Scientist: The target is the flagellar protein FliT, from a bioreactor metagenome: MKVEEIERLRYFLQEFREKTIEIINLLENEEYDKMDEALSEREEIINSIREINTENDIFKGLCVNLKIIPLEQKLNSMLNLKKVEIQQELNKINNKTSANKNYNKAFSVDSLYLSKKV

Our starting binder is a nanobody, numbered sequentially along its chain: QVQLVESGGGSVQAGGSLRLSCAASGKTSSIKSMGWFRQAPGKEREGVAALLLKAGITYYADSVKGRFTVSLDNAKNTVYLQMNSLKPEDTALYYCAANIRVSDRVLTPSTYNYWGQGTQVTVSA

Predicted complex (target, then binder):
Amino acid sequence: MKVEEIERLRYFLQEFREKTIEIINLLENEEYDKMDEALSEREEIINSIREINTENDIFKGLCVNLKIIPLEQKLNSMLNLKKVEIQQELNKINNKTSANKNYNKAFSVDSLYLSKKV
Amino acid sequence: QVQLVESGGGSVQAGGSLRLSCAASGKTSSIKSMGWFRQAPGKEREGVAALLLKAGITYYADSVKGRFTVSLDNAKNTVYLQMNSLKPEDTALYYCAANIRVSDRVLTPSTYNYWGQGTQVTVSA
Repeated sequence: MKVEEIERLRYFLQEFREKTIEIINLLENEEYDKMDEALSEREEIINSIREINTENDIFKGLCVNLKIIPLEQKLNSMLNLKKVEIQQELNKINNKTSANKNYNKAFSVDSLYLSKKV
Repeated sequence: QVQLVESGGGSVQAGGSLRLSCAASGKTSSIKSMGWFRQAPGKEREGVAALLLKAGITYYADSVKGRFTVSLDNAKNTVYLQMNSLKPEDTALYYCAANIRVSDRVLTPSTYNYWGQGTQVTVSA
């Protein structure tokens, strides 16, 4: 029962990790046309995690063991790098509107924690 | 890209047992979960049992818990449904389904991408 819930949580956290790595690879390969689907799939995994009723300390422990935080930091760093690259291309065409500077798709472990608490 | 073929249906008296098989072929490495669904005449298709393939985690409808067991033969890409202590209300067309997305809603028909043709199970009183 409680062990079954922890096993389910571990499974979906592993899938979250794998999907996040997939998104990092899409960014590295500049496969932006596949990003919407991958982000949608990741959000479905987050929803599944949210529905699993576990103690906050157990959830945090699994995130540490699966190294979720370093992976999210890597994704955020890559998103920031890509945002700078896009802005530099826009500056070259003298199109310096602020429309694209909020291109950030920030996902974090804190967001997962908030989703679990809500 | 994924094909599913069910087998093992038939007629049995109440209290009897049947074992259904679902062989998956095609792009089977993309499958995240497989499930068994059933539809009786005049009723909506309902989830019976499902399995998350990578972890082997199983889900069962309340009406079949303790009587039905879902299992996987990884080598054959085949999912089984062992049905014991069958009742007349288990009479239905049984479908195998596969989902290529990660989801906790594994007993919900709308989450499944690929479906088999169905195999009839008839349980007489």

Where does it sit?

Colleague: On a mostly helical surface, where the target's Y11, F12 and I45 lie among R8 and several glutamates. The nanobody's CDR2 covers target R8 and Y11, while CDR3 reaches across F12 toward E37, E44 and S48. All structures and changes in binding here are predictions, not measurements.

Scientist: What happens with I57T and D104G?

Colleague: That variant ranks worse. In the parent, meaning the best design so far, I57 rests against target R8 and Y11, and D104 forms a salt bridge with R8 and touches F12 and S48. The variant has no reliable placement. Both replacements shrink a contacting side chain, so either could be responsible.

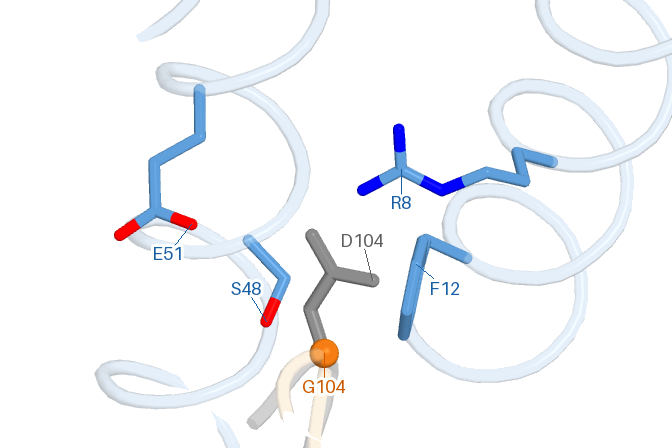
D104G near target R8, F12, S48 and E51, with the old side chain gray, the new one orange and target residues blue. In every panel, a dashed line is a polar contact in that particular model; only those that persist from model to model count as bonds in the text.

Scientist: And Y59R, V102I and S103G together?

Colleague: They also rank worse, with an uncertain binding geometry. The parent's Y59 hydrogen-bonds to target R8, so arginine there might meet repulsion. In CDR3, isoleucine adds bulk where V102 meets target F12, E15 and I45, and glycine may loosen the loop. Their effects can't be separated.

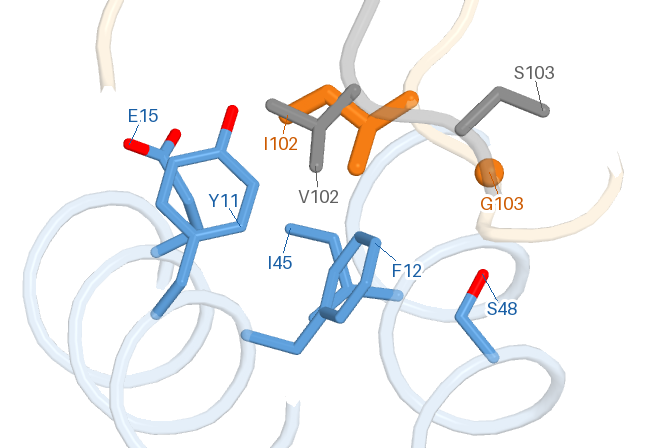
V102I and S103G beside target Y11, F12, E15, I45 and S48.

Scientist: What about V102A alone?

Colleague: It ranks far better and becomes the parent. Alanine still touches target F12, E15 and I45. The binder's S103 gains contact with target E44, although Y59 loses its hydrogen bond to R8. My inference is that the space is tight, and a smaller side chain lets CDR3 settle more comfortably.

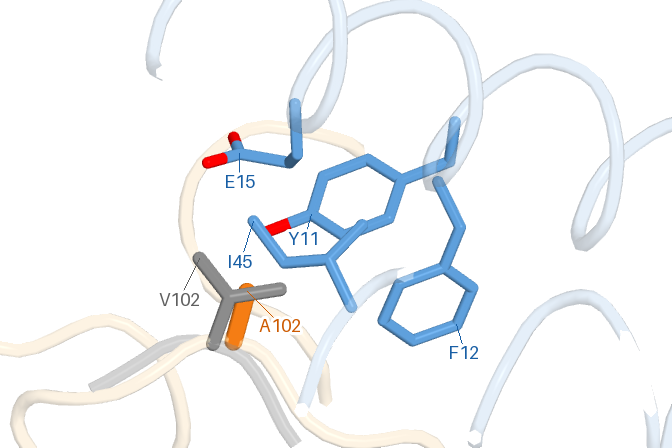
V102A among target Y11, F12, E15 and I45.

Scientist: How does K32S fare, in CDR1?

Colleague: Far worse than the parent. Lysine makes a salt bridge with target E15, whereas serine only grazes Y11. Short and uncharged, it cannot supply that pairing, which probably explains the drop.

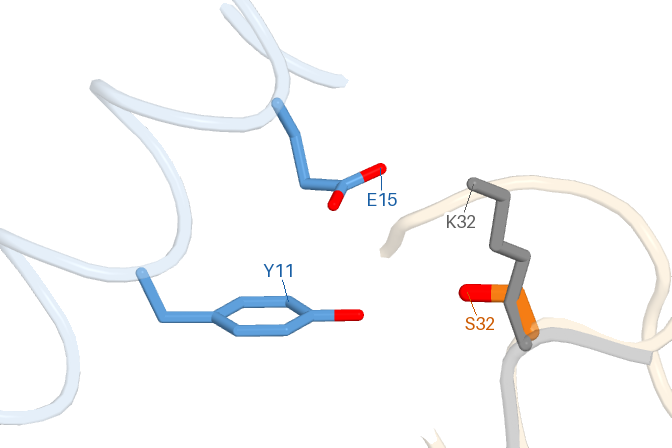
K32S near target Y11 and E15.

Scientist: Suppose we make L52W in CDR2.

Colleague: The ranking is far worse. Leucine nestles against the rings of target Y11 and F12. With tryptophan the complex can't be modelled with confidence, perhaps because the large, rigid indole doesn't fit there.

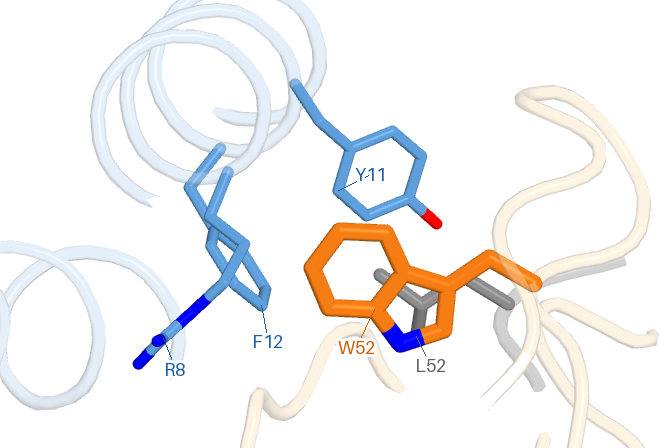
L52W beside target R8, Y11 and F12.

Scientist: Then L52T with Y59V?

Colleague: This pair ranks far worse, without a dependable pose. Threonine offers target Y11 and F12 less nonpolar surface than leucine, and valine may not reach R8 as tyrosine does. Either loss could weaken CDR2's hold.

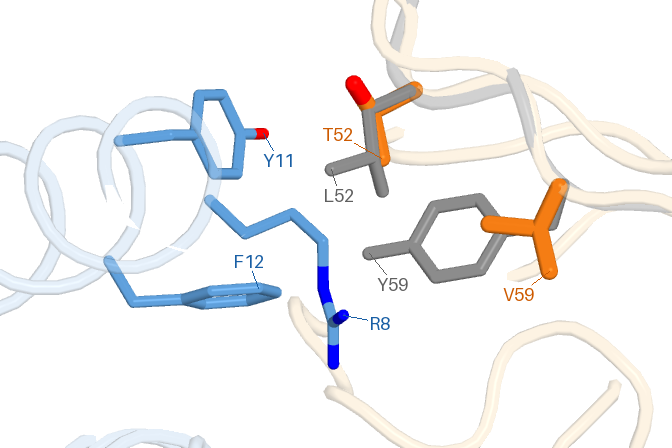
L52T and Y59V, laid onto the parent's pose, near target R8, Y11 and F12.

Scientist: What do N99R and T111L do?

Colleague: They leave the ranking about the same, so the parent stays. Neither original residue has a steady target contact. R99 now forms a salt bridge with target E44, which L111 just brushes. Meanwhile, binder I57 loses target E7 and A102 loses I45, possibly offsetting the gain.

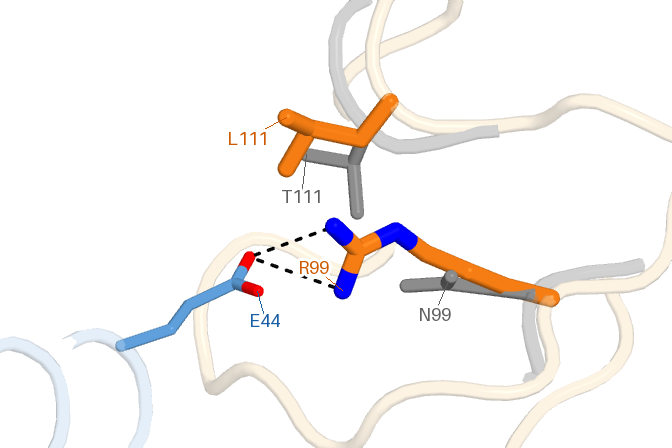
N99R and T111L near target E44.

Scientist: And I57R?

Colleague: It comes out far worse. Isoleucine lies against target E7, R8 and Y11, but arginine keeps only a glancing contact with E7. Despite gains elsewhere, the binder's L52 also loses target F12 and A55 loses Y11. A positive charge beside R8, in place of nonpolar packing, plausibly unsettles CDR2.

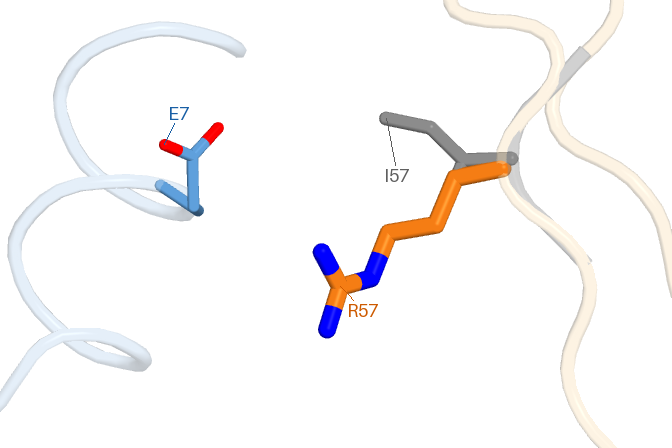
I57R near target E7, with the parent laid onto the new pose.

Scientist: How about Y59N, R101T and A102L?

Colleague: That combination ranks far worse, and its placement is unreliable. The parent's R101 hydrogen-bonds to target S40, touches E41 and pairs with E44; threonine lacks both its reach and its charge. Leucine may crowd alanine's spot by target F12, and asparagine removes the ring lying against R8. Any of these could contribute.

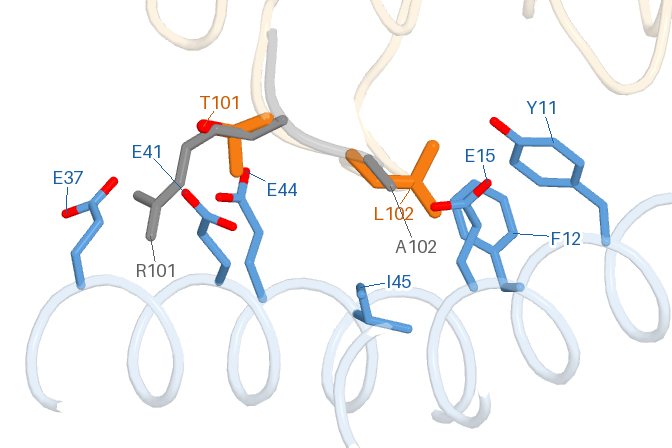
A102L and R101T, laid onto the parent's pose, with target Y11, F12, E15, E37, E41, E44 and I45.

Scientist: What comes of L52V, A102L and D104E?

Colleague: A far worse ranking, with no trustworthy pose. Valine shortens the side chain facing target Y11 and F12, while glutamate extends a negative charge already close to target E51. Leucine at 102 again fits the crowding idea, without proving it.

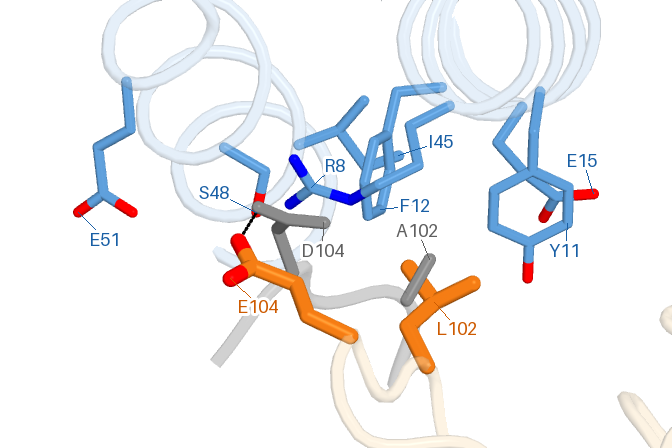
D104E and A102L near target R8, Y11, F12, E15, I45, S48 and E51.

Scientist: Take S103I with D104Y.

Colleague: The ranking is essentially unchanged, and the parent stays. I103 touches target E44 as serine did. Y104 gives up the R8 salt bridge, but hydrogen-bonds to target E5 and lies against R8, F12, S48, E51 and I52. Aspartate therefore seems dispensable, though the broader contact brings no net gain.

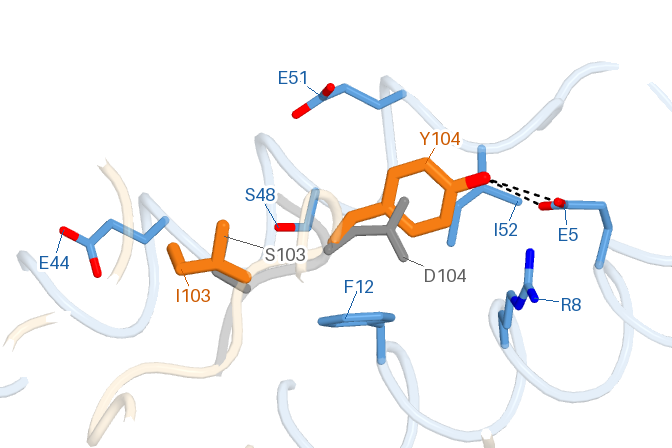
D104Y and S103I with target E5, R8, F12, E44, S48, E51 and I52.

Scientist: What if N99R and T111L accompany D104I?

Colleague: This variant ranks better, and all three replacements carry forward. R99 pairs with target E44, while L111 makes no steady contact. I104 loses the R8 salt bridge but keeps target F12 and the backbone hydrogen bond to S48, and now fits against target E51 and I52. Since the other two made little difference as a pair, D104I is the likely contributor, perhaps by adding nonpolar packing and removing repulsion from E51.

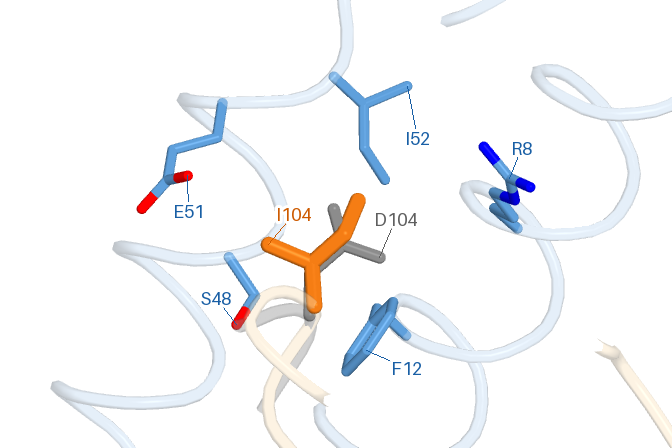
D104I among target R8, F12, S48, E51 and I52.

Scientist: And reversing one with R99N, alongside R101K?

Colleague: It ranks about level with the parent, which we keep. N99 has no salt bridge to target E44. K101 retains target E37 and E41 but loses arginine's links to S40 and E44. The binder's S103 and R105 form new polar links to E44, which may compensate.

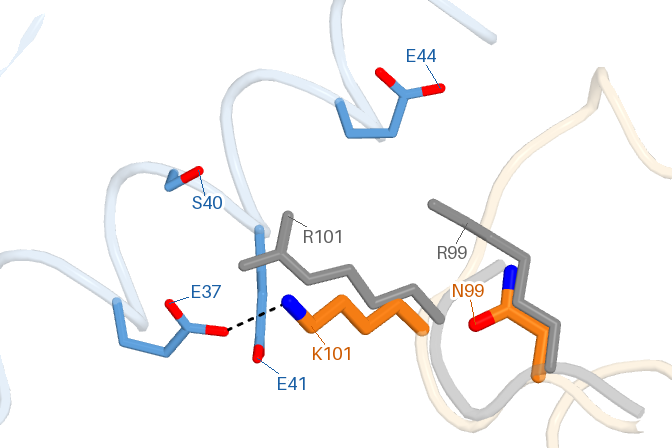
R101K and R99N near target E37, S40, E41 and E44.

Scientist: What about Y59I and I104L?

Colleague: Together they rank far worse. I59 scarcely reaches target R8, which tyrosine lay against. L104 keeps target F12, S48 and E51 but loses the target's I52. Both changes trim the packing, and neither can be singled out.

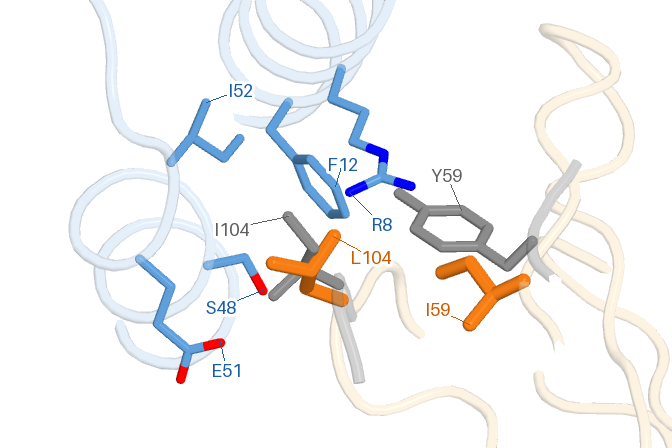
I104L and Y59I with target R8, F12, S48, E51 and I52.

Scientist: And L52I with T108D?

Colleague: The pair ranks better, and both are kept. Isoleucine meets target Y11 and F12 just as leucine did, and neither residue at 108 has a steady contact. Binder R101 gains a hydrogen bond to the backbone of target S40, while A102 loses Y11. These contacts don't clearly explain the improvement.

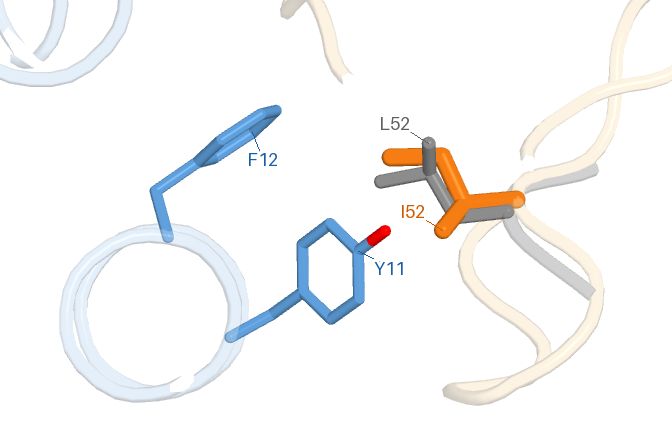
L52I against target Y11 and F12.

Scientist: Which design is best overall?

Colleague: That one, carrying L52I, N99R, A102 from V102A, D104I, T108D and T111L. It ranks far better than the start, with a confidently predicted interface: QVQLVESGGGSVQAGGSLRLSCAASGKTSSIKSMGWFRQAPGKEREGVAALILKAGITYYADSVKGRFTVSLDNAKNTVYLQMNSLKPEDTALYYCAARIRASIRVLDPSLYNYWGQGTQVTVSA

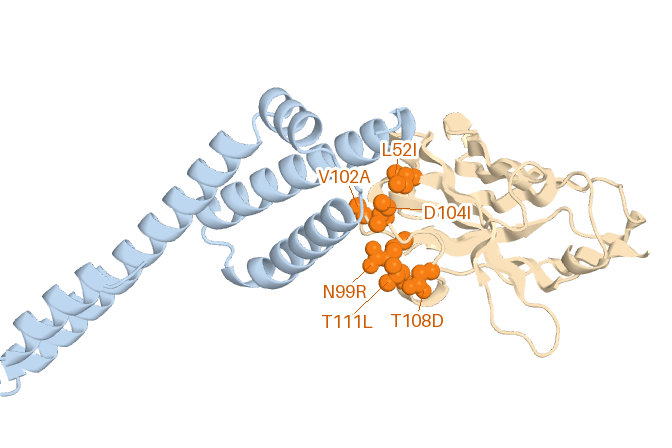
The final complex, with the target pale blue, the binder pale orange and side chains that differ from the start as orange spheres.

Scientist: So what does this target want from a binder?

Colleague: The predictions favor nonpolar packing around its Y11 and F12, flanked by positive charges that meet its glutamates. On the binder, that means isoleucine or leucine at 52, isoleucine at 57, a small alanine at 102 and probably isoleucine at 104. They favor lysine at 32 for target E15, and a long positive side chain at 101 for the patch around E37. K54 also pairs with target E18, though it is never varied, and R99 looks optional.

They disfavor tryptophan at 52, arginine at 57 and serine at 32. Enlarging 102, shortening 52 or replacing Y59 also looks risky, although that evidence comes from combined replacements.